# Shaping a nanobody against UbiE

The target is UbiE, a bacterial C-methyltransferase of ubiquinone and menaquinone biosynthesis. The site centres on a largely hydrophobic strand, flanked by helices and loops that carry positively charged side chains.

Target sequence: MKSNHAPLATAEHAPHPVLAEYYRNEGERRRFVRDIFDHTAQHYDHVERMLAFGSGSWYRRKALERAGLAKGMDVLDVAVGTGLVAREAVRLSGDASRVIGLDPSRGMLAVAKRNVPIALVQAPGERLPMPNDRFDLLSMGFALRHASDLEVLFREYLRVLKPGGRVCVLEITRPRGRIGLAMLRFFLKGVVPTMTRLTTHEAEMAQLMRYYWDTIEACVPPEIVLQALRNAGFTDVRRHVELGTFSEYVATKPPAR

Starting nanobody: EVQLVESGGGLVQPGGSLRLSCAASGFTISTYAMGWFRQAPGQEREFVALISSSSIIIDYSDSARGRFTISRDNAKNTVYLQMNSLKPEDTGVYFCAAQQVGILNAAEYYEYWGQGTQVTVSS

In silico complex, binder last:
């Protein structure tokens, strides 16, 4: 069978090529990602807290602040997962009723519902069930590498933002130096899966962690992400890097005339 | 006592319009997300429309999009569903529901439910 993602979602529009070790085509990618997150959702937050000692909270909050999140803003958190970014958005916005979370995974949403007091919607990121021009900020944390078509995704993000509104995409990216890459590889392919297996006893959770590394290793250069944002219609497109591996892509919907 | 009371259902010909109302008592809808669901005989209850407490999220099922409009009037403690261009497949019992915080398009997270109003679309 030639399940062929190239005519529908070409490699230059996807964040990385199909990873045959896990799935055969783009349609299978969406199903694989949803299914593995559904099955591992109840352990995900525990593993993240264990490995980061809460510093992930601080980092997410700082990234949102740098993107301009302020009190009273309306925020959409796409790929909300267990609610890690959304929690910080609630803290900064000062009003949980102004923060909305969206995820294709029902298992992740069930965990998010326990973790954050925000409205949640099950939907794919490529078709947001929101009207045009509604949000001051759209955030997406550490899920960009799971998307199937960056330009489709970013056009939807542009659509739901108010004129002058901003997108903030957080992602782990390949470090520039050989030493940085080796350290990240050791941590993500060695340390994290081992600790995950020992603490959760879930092989599927360990598989998820290895999948994360493979997507980082295979991911397209940041310039492709930046260009996809520009092609979708964003202005003031920029990337901020922390610790050599955390990318914060921020872009603005053009102001109304 | 918390109640949601739907009204405005009835028999209508294809292409016609109906406006459903859902009056809430025993609580104020201003802090609740409100939804409309429908159930045809022998089928599961399905999502039709939702409106979040702040009206920031308004969503419809694929079958309702473009034809139905949900709205809320917090002063009257009432939610409406304007249904235009009705089709025979829209036939069913329409339920109003309320939830404070949860998954907005998932029926199992709605705390309060009305008894339903019948909508029948036939020539």
């Amino acid at each position: 069978m030639k399940s062929n993602h190239a005519p529908l979602a070409t490699a230059e529009h996807a964040p990385h090529p199909v990873l045959a070790e896990y799935y055969r085509n783009e349609g299978e990618r969406r199903r694989f990602v949803r299914d593995i997150f559904d099955h591992t959702a109840q352990h995900y937050d525990h593993v993240e807290r264990m490995l980061a000692f809460g510093s992930g909270s601080w980092y997410r909050r700082k990234a949102l602040e740098r993107a301009g999140l302020a009190k009273g803003m309306d925020v959409l958190d796409v790929a909300v997962g267990t609610g890690l970014v959304a929690r910080e958005a609630v803290r900064l916005s000062g009003d949980a009723s102004r923060v909305i979370g969206l995820d294709p995974s029902r298992g992740m949403l069930a965990v998010a519902k326990r973790n954050v007091p925000i409205a949640l919607v099950q939907a794919p990121g490529e078709r947001l069930p929101m009207p045009n021009d509604r949000f001051d900020l759209l955030s997406m944390g550490f899920a960009l590498r799971h998307a199937s078509d960056l330009e489709v995704l970013f056009r939807e993000y542009l659509r739901v933002l108010k004129p002058g509104g901003r997108v903030c995409v957080l992602e782990i990216t390949r470090p520039r130096g050989r030493i940085g890459l080796a350290m990240l590889r050791f941590f993500l392919k060695g340390v994290v899966p081992t600790m995950t297996r020992l603490t959760t006893h879930e092989a599927e959770m360990a598989q998820l962690m290895r999948y994360y590394w493979d997507t980082i290793e295979a991911c397209v250069p940041p310039e492709i992400v930046l260009q996809a944002l520009r092609n979708a219609g964003f202005t003031d497109v920029r990337r901020h890097v922390e610790l050599g591996t955390f990318s914060e892509y921020v872009a603005t919907k053009p102001p109304a005339r | 006592e918390v109640q949601l009371v739907e009204s405005g259902g009835g028999l209508v010909q294809p292409g016609g319009s109906l406006r459903l109302s859902c009056a809430a008592s025993g609580f104020t809808i201003s802090t609740y997300a409100m939804g409309w669901f429908r159930q045809a005989p022998g089928q599961e209850r399905e999502f039709v429309a939702l409106i979040s407490s702040s009206s920031i999220i308004i969503d419809y099922s694929d079958s309702a999009r473009g034809r139905f409009t949900i709205s809320r009037d917090n002063a009257k403690n009432t939610v409406y569903l304007q249904m235009n261009s009705l089709k025979p497949e829209d036939t069913g019992v329409y339920f109003c529901a309320a939830q404070q915080v949860g998954i907005l398009n998932a029926a199992e997270y709605y705390e309060y439910w009305g008894q339903g109003t019948q909508v029948t679309v036939s020539s």

Residues are numbered sequentially along each chain, not by an antibody scheme. All structures and outcomes here are computed predictions, with no experiment behind them.

At the start, G102 and L104 in the binder's CDR3 loop form backbone hydrogen bonds with target L120, while CDR2 rests against target I100, P129 and M130. Each design modifies the baseline, meaning the best sequence so far.

## 1. I58M/Y109L

What happens when methionine replaces I58 in CDR2 and leucine replaces Y109 in CDR3?

Result: Predicted affinity is essentially unchanged, and the starting sequence remains the baseline. Binder I58 only grazes target P129 and P131, whereas M58 forms a backbone hydrogen bond with P129. L109 lies against target K113 just as the tyrosine does, so this contact seems not to require an aromatic ring.

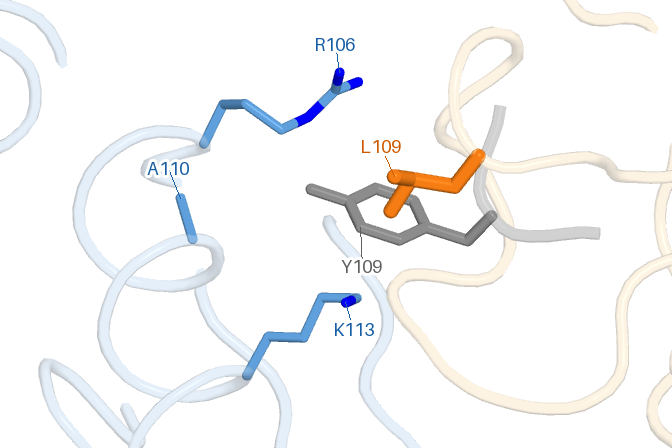
Y109L beside target R106, A110 and K113, with the old side chain gray, the new one orange and target residues blue. In every panel, a dashed line is a polar contact in that particular model; the text goes by what most predictions agree on, which may be fewer bonds.

## 2. G102A/N105S

How does CDR3 respond to an added methyl group at 102 and a shorter polar side chain at 105?

Result: The modelled interface deteriorates sharply, and the baseline stands. In the baseline, binder G102 pairs with the backbone of target L120, and N105 hydrogen-bonds to that of Q122. The variant cannot be placed reliably. Such close pairing may leave room only for glycine, although N105S could also contribute.

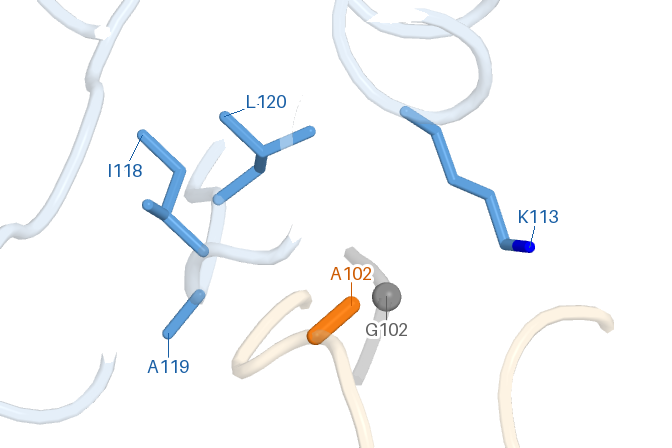
G102A overlaid on the baseline pose, with target K113, I118, A119 and L120.

## 3. I57M/G102A

What if the same alanine comes with methionine at CDR2 position 57?

Result: Predicted affinity falls steeply, so neither substitution is kept. Baseline I57 nestles against target I100 and M130, but the variant has no dependable pose to compare. A second setback involving G102A strengthens the suspicion against it without clearing I57M.

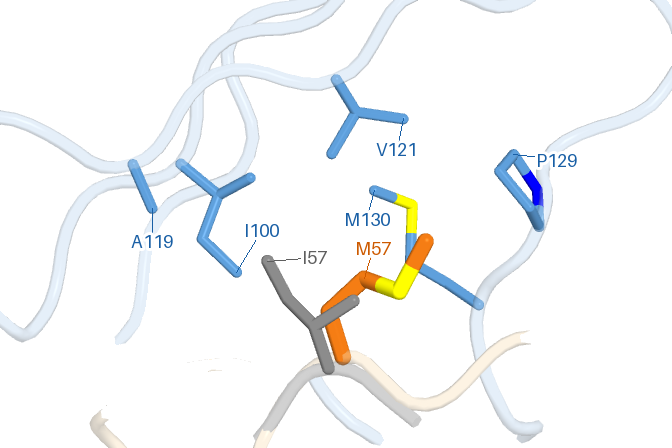
I57M among target I100, A119, V121, P129 and M130.

## 4. I56R/I57V

What comes of exchanging neighbouring CDR2 isoleucines for arginine and valine?

Result: A large fall in predicted affinity leaves the baseline in place. The variant's position on the target is uncertain. Binder I56 brushes a patch that includes target R134, which might repel an arginine, while valine at 57 offers less hydrophobic surface to target I100 and M130. Either could matter.

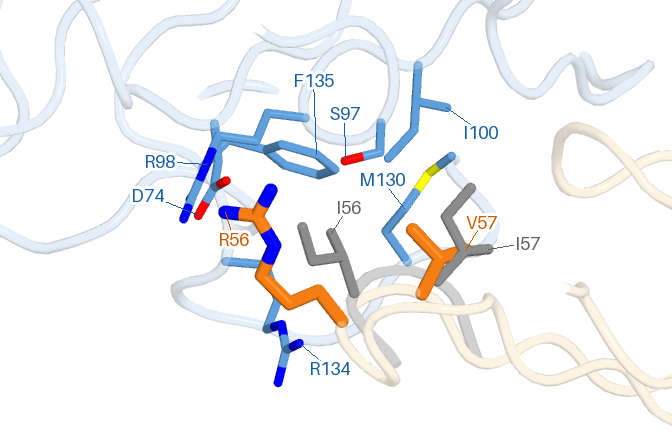
I56R/I57V overlaid on the baseline pose, near target D74, I100, M130, R134 and F135.

## 5. S52F/I56E

How does CDR2 fare with phenylalanine at 52 and glutamate at 56?

Result: The modelled interface improves, and this becomes the baseline. Binder S52 has no consistent partner, but F52 reaches target A119, and S55 now settles against target I100. E56 only skims target P131 and R134, though its negative charge may suit that arginine. Added packing and complementary charge are both plausible causes.

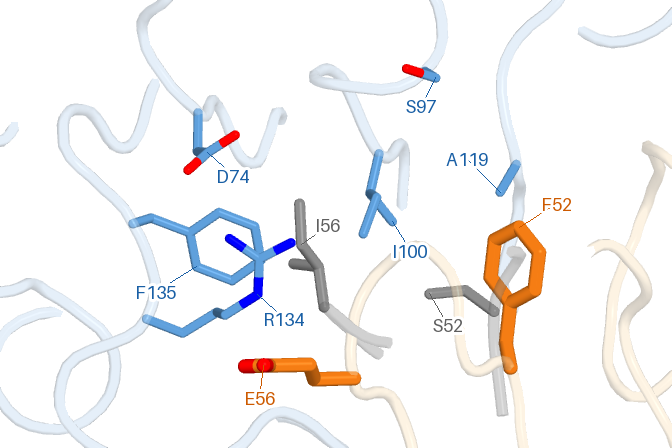
S52F/I56E with target D74, S97, I100, A119, R134 and F135.

## 6. S55A/A106L

What follows from removing a hydroxyl at CDR2 position 55 and enlarging CDR3 position 106 to leucine?

Result: Predicted affinity rises, and both substitutions join the baseline. Binder A55 gives up the serine's contact with target I100 but retains a backbone hydrogen bond to R134. L106 leans on target R106, which alanine hardly reaches. Arginine's long hydrocarbon stem is a reasonable partner for leucine, so this may account for the gain.

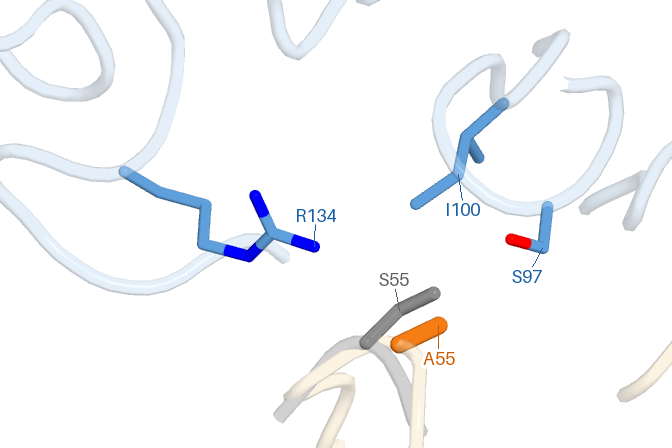
S55A beside target S97, I100 and R134.

## 7. A55R/L106S

What if those two positions take arginine and serine instead?

Result: The modelled interface deteriorates, and design 6 remains the baseline. Binder R55 keeps the backbone bond to target R134 and adds a salt bridge with D74, hydrogen bonding with S97 and nearby packing. However, it also approaches the target's positive R98 and R134. Binder S106 trades packing against target R106 for a hydrogen bond. Repulsion or the missing leucine may outweigh the new contacts.

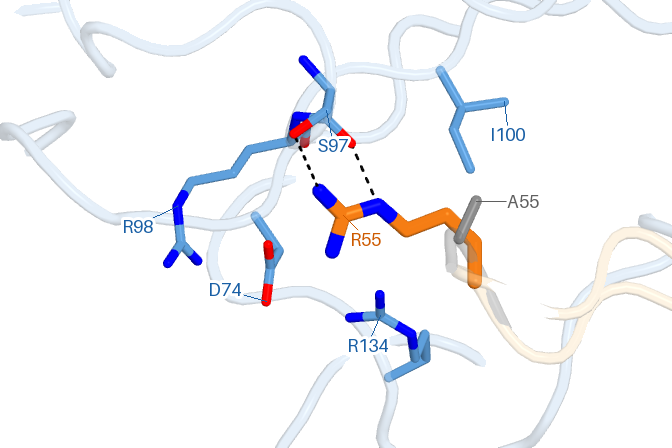
A55R among target D74, S97, R98, I100 and R134.

## 8. F52D/A55G

How do aspartate at 52 and glycine at 55 affect CDR2?

Result: Predicted affinity falls a long way, and the pair is discarded. Neither new residue holds a stable contact, so the packing against target A119 and the hydrogen bond to R134 both disappear. Aspartate is a poor match for a nonpolar surface, and glycine may loosen the loop.

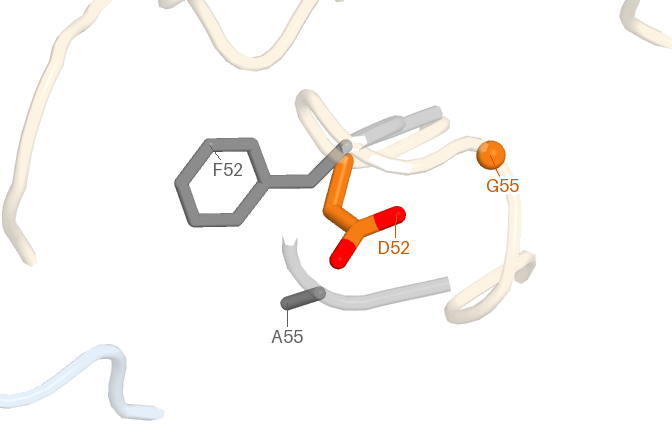
F52D/A55G, with the baseline binder overlaid on the new pose and no target residue near enough to draw.

## 9. I103L/E108W

What is the effect of swapping CDR3's I103 for its isomer leucine and E108 for tryptophan?

Result: The modelled interface deteriorates severely, so the baseline holds. There, binder I103 fits against target L109 and L120, and E108 forms a salt bridge with target R106. No trustworthy pose emerges for the variant. Tryptophan cannot supply that charge pair, and leucine's different branching may also fit less well.

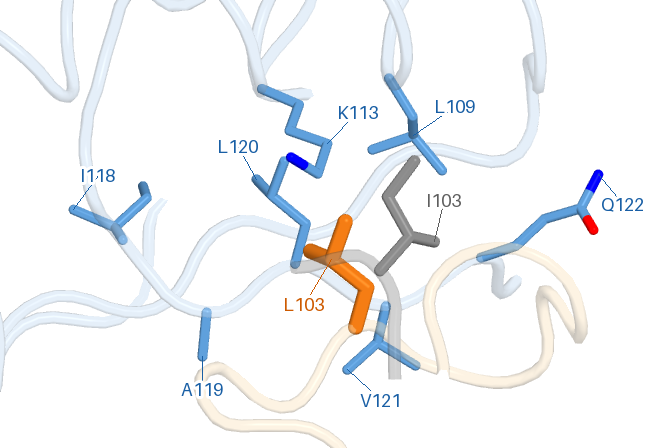
I103L overlaid on the baseline pose, near target L109, K113 and I118 through Q122.

## 10. A55R/N105Q

What does arginine at 55 do alongside a longer amide at CDR3 position 105?

Result: Predicted affinity rises, making this the new baseline. Binder R55 exchanges the backbone bond to target R134 for packing and a hydrogen bond at S97, without the close like charges of design 7. Q105 preserves asparagine's contacts with target Q122 and also reaches V121. Arginine is thus acceptable at 55 in this setting, with binder L106 retained, but the credit cannot be divided.

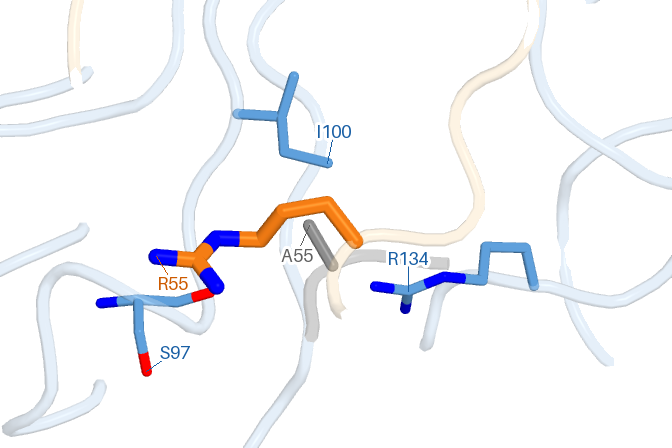
A55R beside target S97, I100 and R134.

## 11. V101E/L106E

How does CDR3 behave with glutamates at 101 and 106?

Result: Predicted affinity falls sharply, and design 10 stays the baseline. Binder V101 and L106 normally rest on target I118 and R106, respectively, and the variant finds no convincing placement. Glutamate could in principle pair with the arginine, but burying charge beside isoleucine is probably costly.

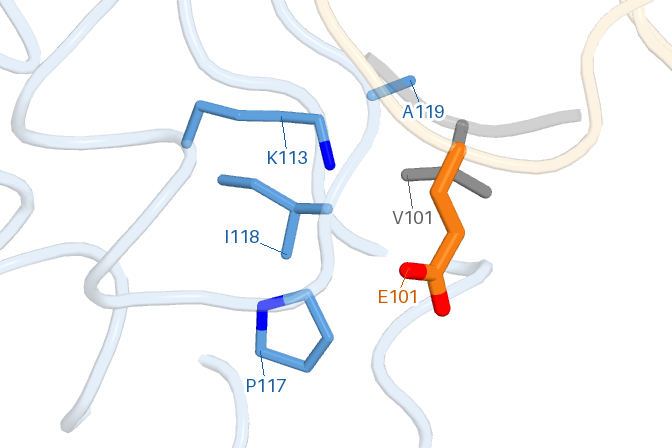
V101E near target K113, P117, I118 and A119.

## 12. S53E/Q105N

What happens when CDR2 gains glutamate at 53 and position 105 returns to asparagine?

Result: The modelled interface deteriorates, and neither change carries forward. Binder position 53 has no lasting contact either way. N105 still holds target Q122 but no longer reaches V121. Elsewhere, binder R55 and E56 lose their packing against target S97 and P131, so the cost may be spread over both loops.

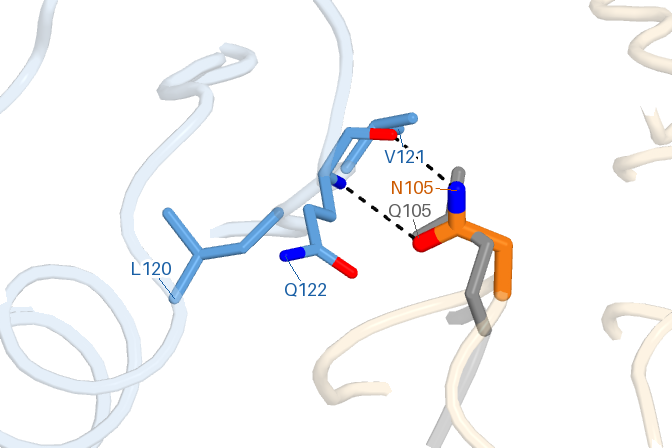
Q105N beside target L120, V121 and Q122.

## 13. G102S/E108W

Where does serine at 102, combined with tryptophan at 108, take the design?

Result: There is a steep fall in predicted affinity, and the baseline is retained. The pose is too uncertain for contacts to be read. Serine may crowd the backbone pairing with target L120, while tryptophan removes the charge that pairs with target R106. Both positions feature in earlier large losses, but never alone.

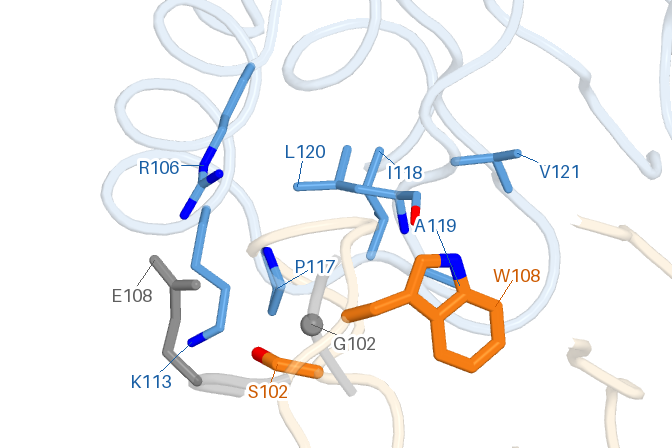
G102S/E108W overlaid on the baseline pose, with target R106, K113 and P117 through V121.

## 14. Q100D/Q105N

And if asparagine at 105 is paired with aspartate at CDR3 position 100?

Result: Predicted affinity falls, leaving the baseline as it is. Neither Q100 nor D100 of the binder engages the target steadily. As in design 12, N105 keeps target Q122 but loses V121, and binder E56 slips from target P131. The repeated pattern suggests that glutamine's extra length is useful.

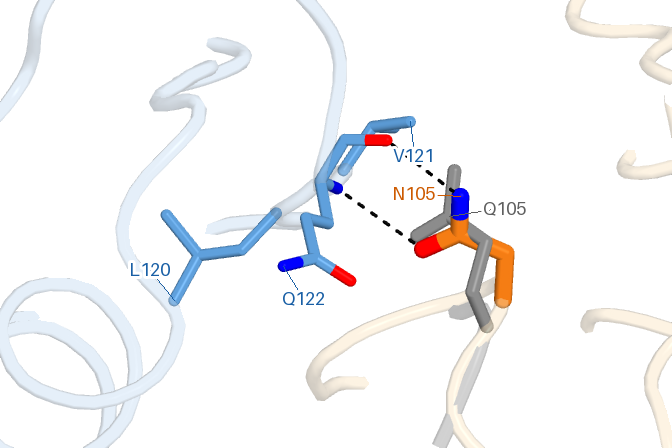
Q105N with target L120, V121 and Q122.

## 15. R55G/E56I

What do glycine at 55 and the original isoleucine at 56 mean for CDR2?

Result: The modelled interface deteriorates greatly, and the pair is dropped. Binder G55 loses the hold on target S97 and merely brushes P131 and R134. I56 lies against target R134 and F135 but lacks the salt bridge that baseline E56 makes with R134. New contacts from binder F52 to target I100, and from I58 to the backbone of P129, apparently do not compensate.

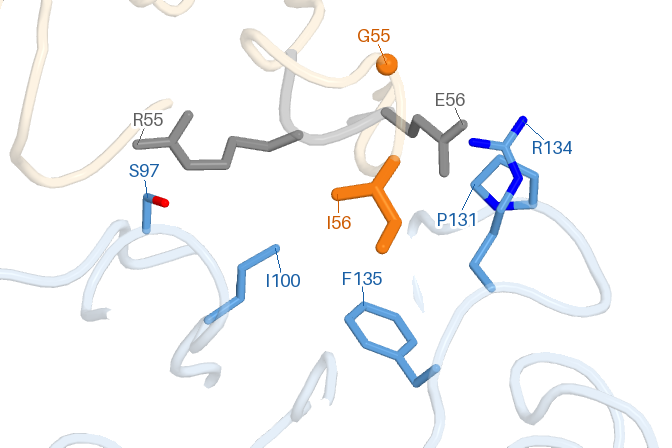
R55G/E56I among target S97, I100, P131, R134 and F135.

## What this target asks of a binder

The best overall is design 10, which carries S52F/S55R/I56E/N105Q/A106L. Its interface is modelled with confidence, and its predicted affinity is far above that of the start.

Final nanobody: EVQLVESGGGLVQPGGSLRLSCAASGFTISTYAMGWFRQAPGQEREFVALIFSSREIIDYSDSARGRFTISRDNAKNTVYLQMNSLKPEDTGVYFCAAQQVGILQLAEYYEYWGQGTQVTVSS

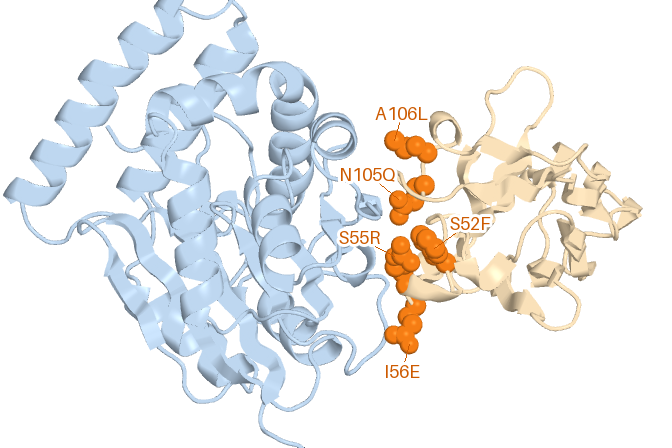
The final complex, with the target pale blue, the binder pale orange and side chains that differ from the start as orange spheres.

The predictions favor a CDR3 that pairs its backbone with target L120 through G102 and L104. Hydrophobic side chains surround this pairing: binder V101 on target I118, I103 on L109 and L120, and L104 on V121. Glutamine at 105 spans target V121 and Q122, while binder L106 and E108 meet target R106 with packing and opposite charge. Binder position 109 appears to accept tyrosine or leucine against target K113.

In CDR2, the models favor glutamate at 56 facing target R134, isoleucine at 57 against I100 and, depending on context, arginine at 55 on S97. Phenylalanine at 52 accompanies a gain, though it has no steady contact in the final model. Binder D59 on target P129 and the framework salt bridge from D62 to target R127 persist but are untested.

The predictions argue against a side chain at binder position 102, tryptophan at 108, glycine at 55, arginine at 56, and acids in place of the hydrophobic residues at 52, 101 and 106. Because the substitutions come in pairs, each of these preferences remains an inference.